Minibinder mutants against the Halobacillus small peptidoglycan-associated lipoprotein

The target is the small peptidoglycan-associated lipoprotein from Halobacillus: MKKTYFWYVLVLLFILTGCTSGQQSLPLPERDGDFHFQAFVEEVPKEGEADPEYERMYDLVAKMQANEAIDLTQVDVQVKKEAPIQAHGEEIVRFPTYLVLDREGIVLKTTKLDEIEEFIDHAGTKD

Starting minibinder: LSKYLKFKSAEEVVEKFKNGIVPPVNGSHPDVPVKEMEQVTPDIYVLPFIDDEGDLIKLVFRREGDYLRLKEIRIEYPDGSLRTVLVPKQ

This is the structural model for those sequences.
């Protein structure tokens, strides 16, 4: 029992440390081919509350992770109450804003999840 | 490692959490959140606890057939800000 809980807590702390180590913005990936996804939103739904756009964002993150052409290594959603936000040399003035990041910077900045889906669908077709 | 993200029931999560470890806040042992996994909808369960930094952590699970899957980790900071880490499906 305690060993199982300890393992469980270690896994959770590892996940939290990777995403919650006090950073205001998600760093760029360190390796070519790696991607990070970052969302800035005004609010998130309460746990279990229906919110179609939040659920779509979650489903698209899962789709990115399943795509072999996208090595998604970090995902972060921040609730911010004030604009503008400075991130990766960009000024974020509209919410929601979604960023896809690679080692070189912002690959996609958009307020529309449709554009995230197009990125996923066309990843790997330009090889 | 996939076993740590899937549980057969809410009772299993509470049982494993109850017997082991609530992470201490600066060495203290607040026992308040361990025994109360909240079912907020028929398919969403939430387990709150306080981490070492004093932040409120909420583990959000979705019931998928016979298992609860961890789908996100919410962090509520003392200043009222919120961050969430999404745990995609395996």
């Amino acid at each position: 029992m305690k060993k199982t809980y300890f393992w469980y807590v270690l896994v959770l702390l590892f996940i939290l440390t990777g995403c919650t180590s006090g950073q205001q913005s998600l760093p760029l990936p360190e390796r070519d081919g790696d991607f990070h996804f970052q969302a800035f939103v005004e609010e998130v739904p309460k746990e279990g509350e229906a919110d179609p756009e939040y659920e779509r964002m979650y489903d698209l993150v899962a789709k990115m992770q399943a795509n072999e052409a996208i090595d998604l290594t970090q995902v972060d959603v921040q609730v911010k109450k004030e604009a503008p936000i400075q991130a990766h040399g960009e000024e974020i003035v509209r919410f929601p804003t979604y960023l896809v990041l690679d080692r070189e910077g912002i690959v996609l900045k958009t307020t529309k999840l449709d554009e995230i889906e197009e990125f996923i669908d066309h990843a790997g077709t330009k090889d | 490692l996939s076993k740590y993200l899937k549980f057969k029931s809410a009772e299993e999560v509470v049982e494993k959490f109850k017997n082991g470890i609530v992470p201490p806040v600066n060495g203290s042992h607040p026992d308040v959140p361990v025994k109360e996994m909240e079912q907020v909808t028929p398919d969403i369960y939430v387990l709150p606890f306080i981490d070492d930094e004093g932040d409120l952590i909420k583990l959000v699970f979705r019931r998928e057939g016979d298992y609860l899957r961890l789908k996100e980790i919410r962090i509520e900071y003392p200043d009222g800000s919120l961050r969430t880490v999404l745990v995609p499906k395996q």

All structures and effects described here come from computation, and none has been measured in an experiment.

Scoring R74H with L86Q suggests poorer binding to the target. In the starting design, binder Arg74 on strand 5 forms a salt bridge with target Glu47 and a hydrogen bond to the backbone of Pro45. Binder Leu86 on strand 6 rests against target Tyr58, Val75 and Val77. The mutant cannot be placed reliably, so its contacts are unknown. A shorter, mostly neutral histidine and a polar glutamine probably suit these sites poorly, though either could be responsible. The starting design remains the current lead.

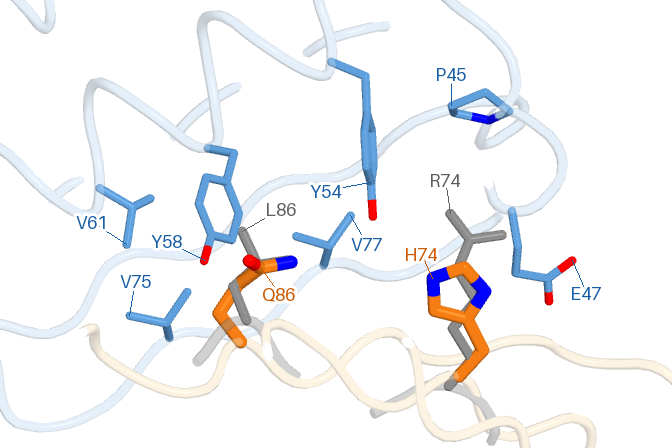
R74H and L86Q laid onto the earlier pose near target Pro45, Glu47, Tyr58, Val75 and Val77, with old side chains gray, new ones orange and target residues blue. In every panel, a dashed line is a polar contact in that particular model; a bond that most other predictions lack is treated as absent in the text.

K16R with F17D seems to leave predicted affinity intact. Both positions lie in binder helix 1, and neither holds a steady contact with the target before or after. The pose shifts, but even trading an aromatic ring for a carboxylate appears tolerated here. Neither change is kept.

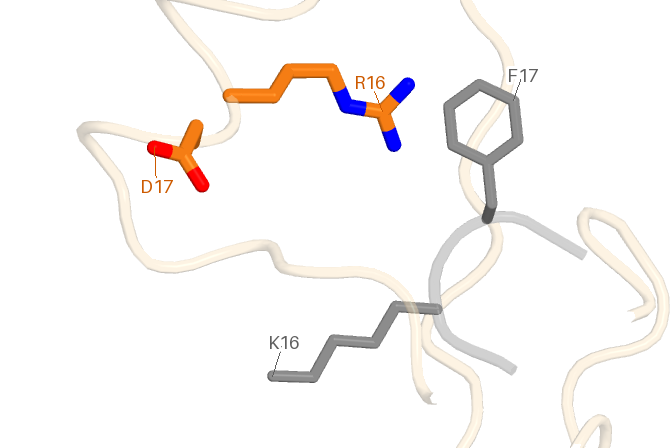
K16R and F17D, with the old binder laid onto the new pose and no target residue close enough to draw.

Introducing K16L into the binder is predicted to preserve its affinity. The pose moves again, yet leucine finds no lasting partner on the target, just as lysine had none. The positive charge at this helix position appears dispensable, and the current lead stands.

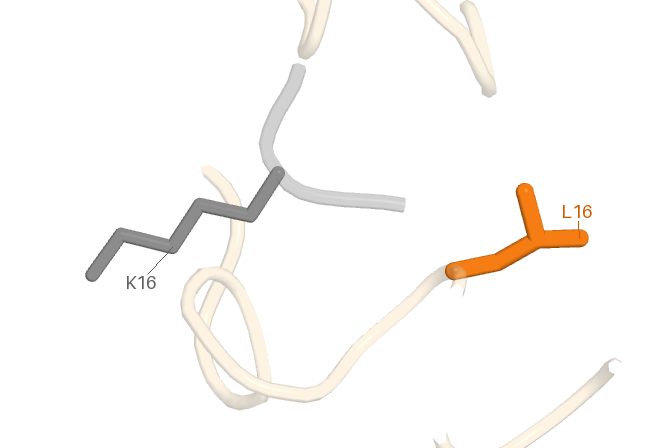
K16L, with the old binder laid onto the new pose and no target residue in range.

K35R with T84V versus the current lead gives a large advantage in predicted binding to the mutant. Binder position 35, in a loop, makes no steady target contact with either side chain. On strand 6, Val84 keeps the backbone hydrogen bond that threonine made with target Val77, while its packing moves from Val77 to Val44.

Valine has threonine's branched shape with a methyl in place of the hydroxyl, which plausibly suits these nonpolar neighbours, although the two changes are not tested separately. The pose also shifts: binder Arg74 loses its salt bridge to target Glu47, and binder Leu82 leaves target Val44. Both changes are carried forward.

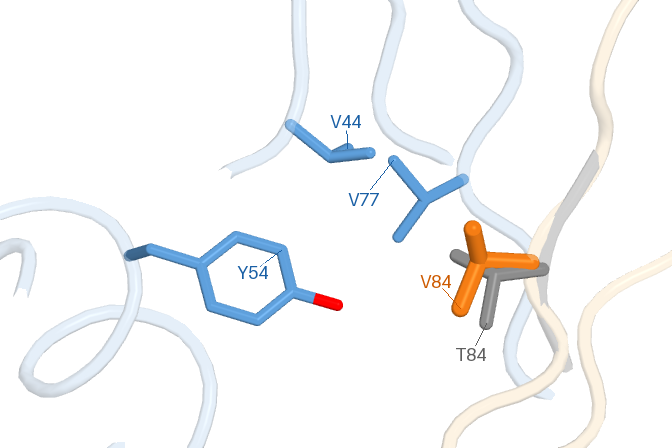
T84V beside target Val44, Tyr54 and Val77.

Should the binder carry K16A, its affinity is expected to hold steady. In the current lead, binder Lys16 lies against target Phe6, a contact the short alanine does not keep. A backbone hydrogen bond between binder Asp79 and target Lys81 also disappears. Neither contact seems essential, and the change is not adopted.

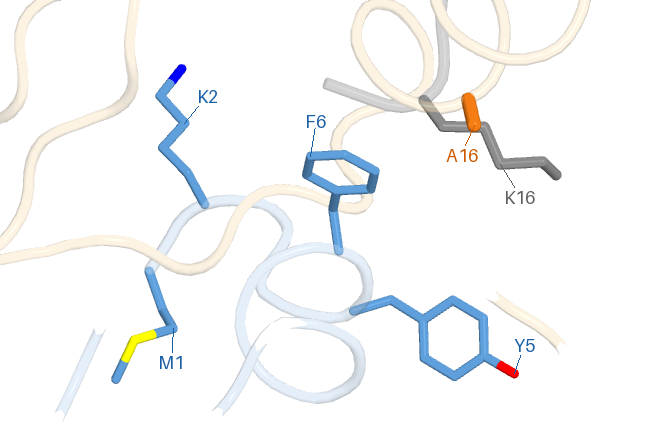
K16A near target Met1, Lys2, Tyr5 and Phe6.

The Y4R mutant looks, in the model, like neither a better nor a worse binder than the current lead. Binder Tyr4, in a loop, packs against target Tyr5, whereas arginine has no stable partner and the pose shifts. This is another sign that contacts with the target's N-terminal end add little. Tyr4 stays.

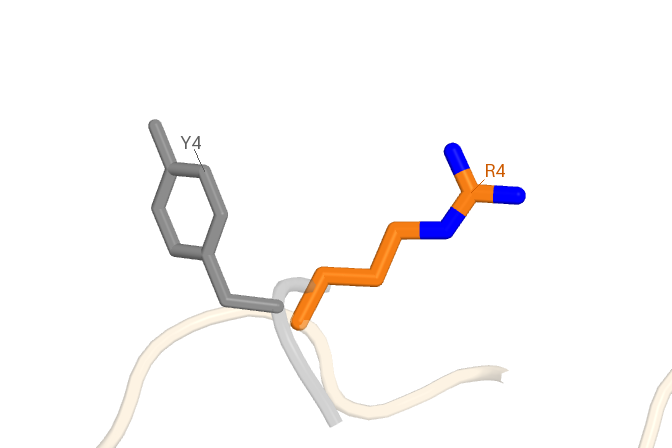
Y4R, with the old binder laid onto the new pose and no target residue near enough to show.

Scoring K89P suggests better binding to the target. Lys89, in the binder's C-terminal loop, only grazes Tyr58, Ala62 and Gln65 on a target helix, while proline settles against Tyr58 and Ala62, with a shift in pose. Its compact nonpolar ring probably fits that surface better than a long, flexible charged chain, and it may also stiffen the loop next to binder Pro88. The mutant becomes the current lead.

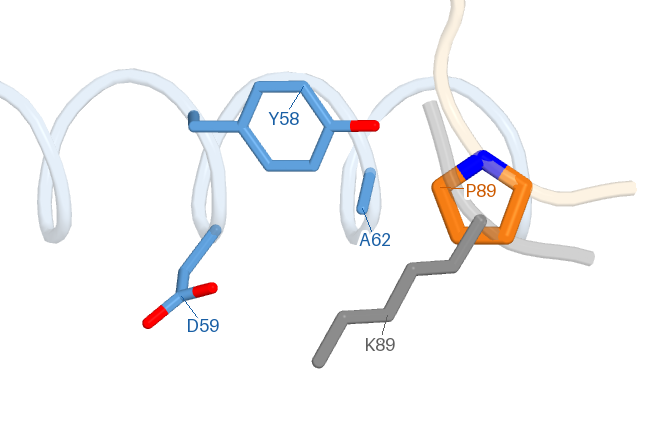
K89P beside target Tyr58, Asp59 and Ala62.

P23V with L82K seems to enhance predicted affinity greatly. Binder position 23, on strand 1, has no steady target contact as proline or valine. On strand 6, Lys82 retains leucine's packing and backbone pairing with target Val79 and adds a backbone hydrogen bond to Gln78. Elsewhere, binder Glu76 no longer sits close to the like-charged target Glu47, and binder Ser81 stops touching target Lys81.

The added bond and the eased repulsion could both help, as could removing a proline from a strand, but the gain cannot be assigned to one change. Both are kept.

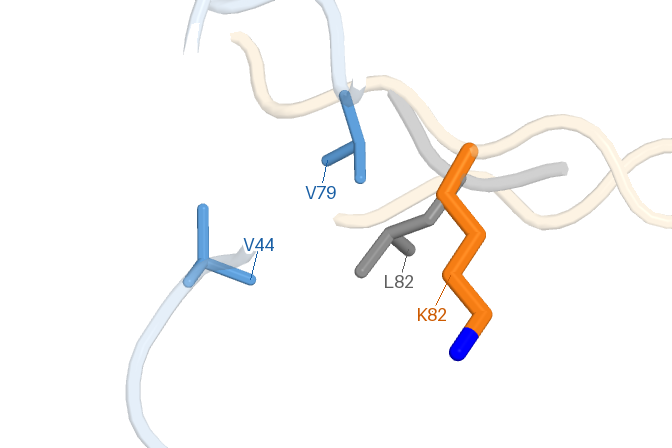
L82K next to target Val44 and Val79.

Introducing K3E and P89K into the binder lowers its predicted affinity. Loop position 3 has no consistent target contact with either charge. Restoring Lys89 trades proline's packing on target Tyr58 for glancing contact with Tyr58 and Ala62, although binder Lys71 gains a backbone hydrogen bond to Tyr58. Since K89P helps on its own, its reversal is the likelier cause. The current lead is retained.

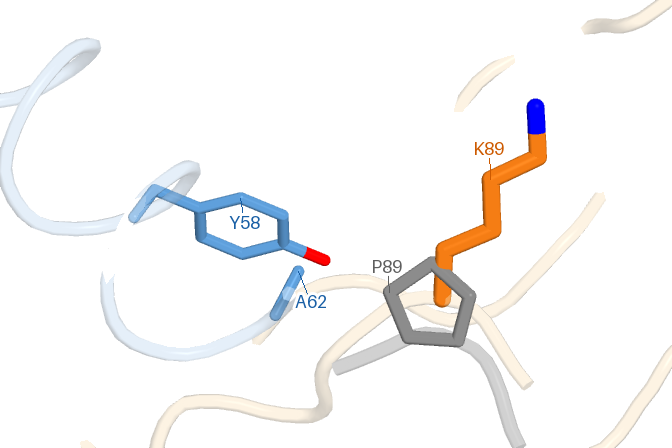
P89K beside target Tyr58 and Ala62.

K71R with K82I versus the current lead is a tie in predicted binding. On binder strand 5, Arg71 still lies against target Tyr58 and adds a salt bridge to Glu55. Binder Ile82 keeps the packing and backbone pairing with target Val79 but loses the bond to Gln78. The effects may cancel, or both may be small. Neither change is carried forward.

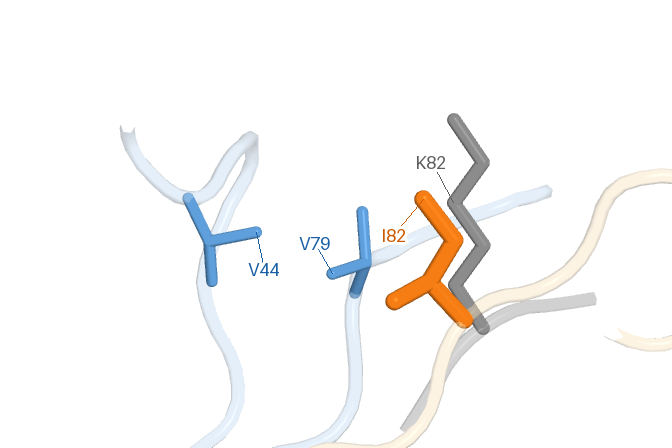
K82I next to target Val44 and Val79.

Should the binder carry K82I and L86P, its affinity is expected to fall sharply. Binder Ile82 again loses the bond to target Gln78. Pro86 still touches target Tyr58, Val75 and Val77, but leucine's backbone hydrogen bond with Val75 is gone. Binder Glu72 also loses its packing on target Tyr54, and binder Asp79 its salt bridge to target Lys81.

Proline has no amide hydrogen and tends to distort strands. Because K82I is tolerated alongside K71R, disrupted strand pairing at position 86 is the more plausible explanation. The mutant is dropped.

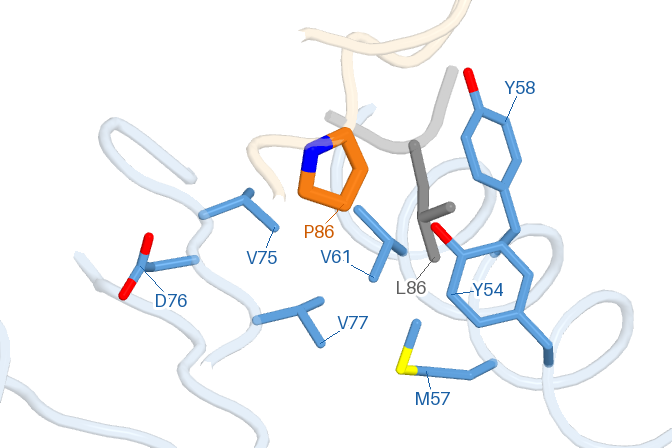
L86P among target Tyr58, Val61, Val75 and Val77.

The K82Y mutant looks about level with the current lead in predicted binding. Tyrosine maintains both contacts with target Val79 and reaches Val44, but gives up the bond to Gln78, while binder Asp79 loses its links to target Lys81. Position 82 appears to accept quite different side chains while the backbone pairing holds, so lysine's charge is unlikely to explain the earlier gain by itself. Lys82 stays.

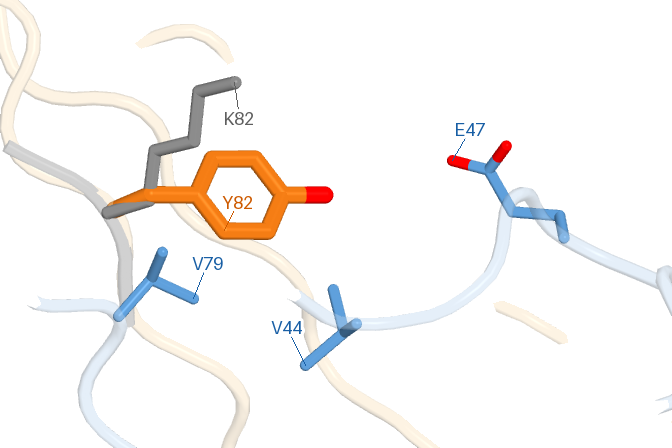
K82Y near target Val44, Glu47 and Val79.

Scoring V14I with D31I suggests much poorer binding to the target. Val14, in binder helix 1, only brushes target Gln74, and isoleucine makes no steady contact. Loop position 31 makes none in either form. Elsewhere, binder Tyr4, Val23 and Pro24 pick up contacts with target Phe6, Thr17 and Phe14, while binder Glu72 stops packing against target Tyr54 and binder Asp79 lets go of target Lys81. Contacts at the changed positions do not explain so large a loss, and an indirect effect on the binder's fold is possible. Both changes are discarded.

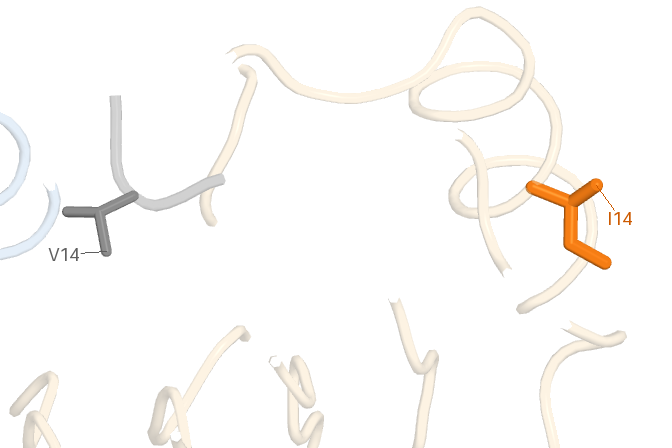
V14I, with the old binder laid onto the new pose and no target residue close enough to draw.

K71L with D79N seems to leave modelled affinity intact. Binder Leu71 lies against target Tyr58 as lysine did, suggesting that a hydrocarbon chain is enough there. In a binder loop, Asn79 keeps the backbone hydrogen bond with target Lys81 but, being neutral, loses the salt bridge. Binder Glu72 also loses its packing on target Tyr54, with no evident net cost. The current lead is unchanged.

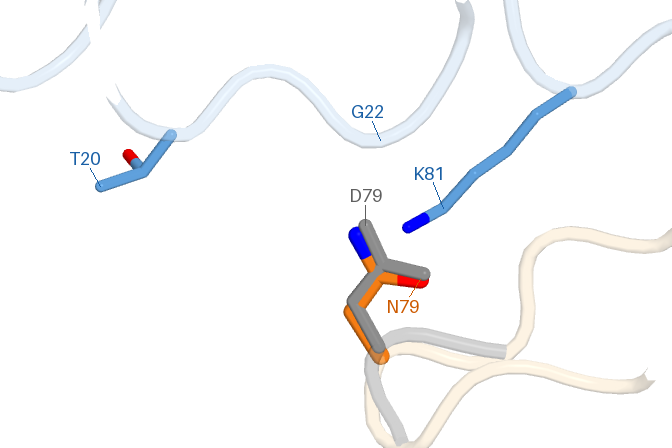
D79N near target Thr20, Gly22 and Lys81.

Introducing K82L and P88L into the binder lowers its predicted affinity substantially. Leu82 still pairs with target Val79 but lacks the bond to Gln78. Pro88, in the binder's C-terminal loop, covers target Val61, Ala62 and Gln65, whereas leucine misses Ala62. Binder Glu76 also returns to the vicinity of target Glu47, and binder Asp79 loses its hydrogen bond with target Lys81. Given the tolerance seen at position 82, losing proline's shape and rigidity is the likelier cause, though K82L may contribute. Neither change is kept.

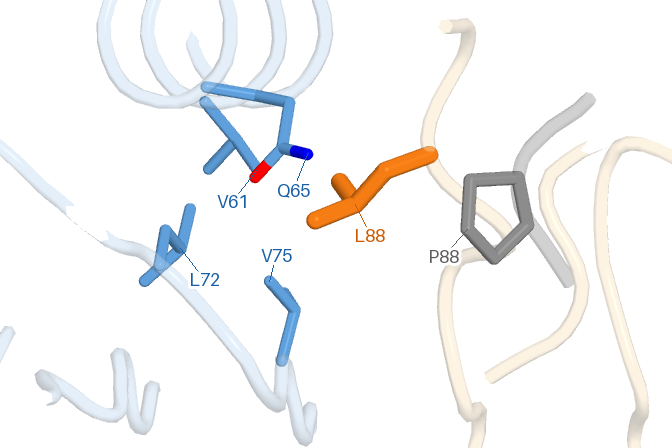
P88L near target Val61, Gln65, Leu72 and Val75, with the old binder laid onto the new pose.

I44S with R69S versus the current lead comes out even in predicted binding. Ile44, on binder strand 3, rests on target Glu47 and Gly48, while serine only skims Gly48. On strand 5, Ser69 loses arginine's hydrogen bond to target Tyr58, and binder Pro88 also slips off target Ala62. These contacts appear to be secondary, but the changes bring no gain and are left out.

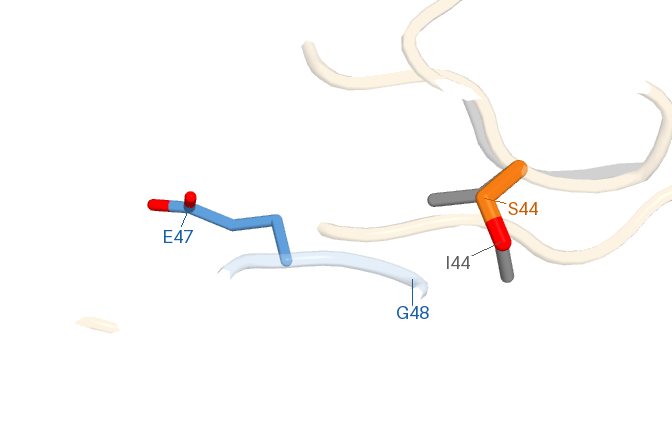
I44S beside target Glu47 and Gly48.

Should the binder carry P48E and P89K, its affinity is predicted to drop steeply. Position 48, on binder strand 3, has no steady target contact either way. Lys89 again replaces proline's packing on target Tyr58 with only light contact along the helix. Binder Asp79 loses both links to target Lys81, although binder Arg74 regains its salt bridge to target Glu47. The loss exceeds that of K3E with P89K, so P48E may add a structural penalty of its own. The mutant is set aside.

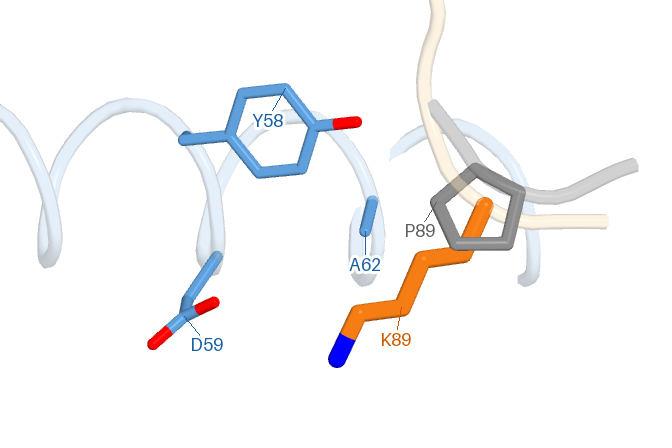
P89K near target Tyr58, Asp59 and Ala62.

The best design overall carries P23V, K35R, L82K, T84V and K89P. Its interface is modelled with confidence, and it is predicted to bind far better than the starting design.

Final sequence: LSKYLKFKSAEEVVEKFKNGIVVPVNGSHPDVPVREMEQVTPDIYVLPFIDDEGDLIKLVFRREGDYLRLKEIRIEYPDGSKRVVLVPPQ

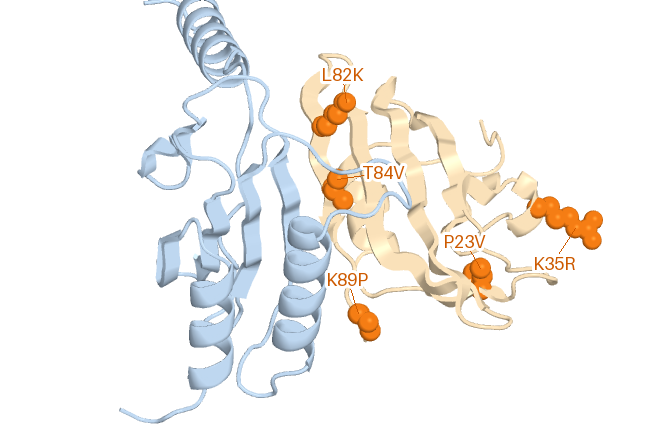
The whole final complex, with the target pale blue, the binder pale orange and side chains that differ from the start as orange spheres.

The predictions favor a binder whose strand 6 pairs with the target's strand, through backbone hydrogen bonds from binder positions 82, 84 and 86 to target Val79, Val77 and Val75. The preferred designs have nonpolar valine at 84, against target Val44, and leucine at 86, against Tyr58, Val75 and Val77. Position 82 is more permissive, accepting lysine, tyrosine and apparently isoleucine. Just beyond the strand, prolines at 88 and 89 suit the target helix from Tyr58 to Gln65, with Pro89 the one gain traced to a single change.

Polar contacts surround this core in the final model. Binder Lys58 and Arg74 meet target Glu47, binder Arg83 pairs with target Asp76, and binder Glu72 hydrogen-bonds to target Tyr54, though none is tested alone. Binder positions 4, 16, 17, 44, 69, 71 and 79 tolerate the substitutions tried.

On the evidence of paired changes, the predictions disfavor proline or glutamine at 86 and the replacement of either C-terminal proline, and they hint that an acidic side chain is best kept away from target Glu47. They also give reason for care at binder positions 14, 31 and 48, which hardly meet the target yet appear in mutants with large predicted losses.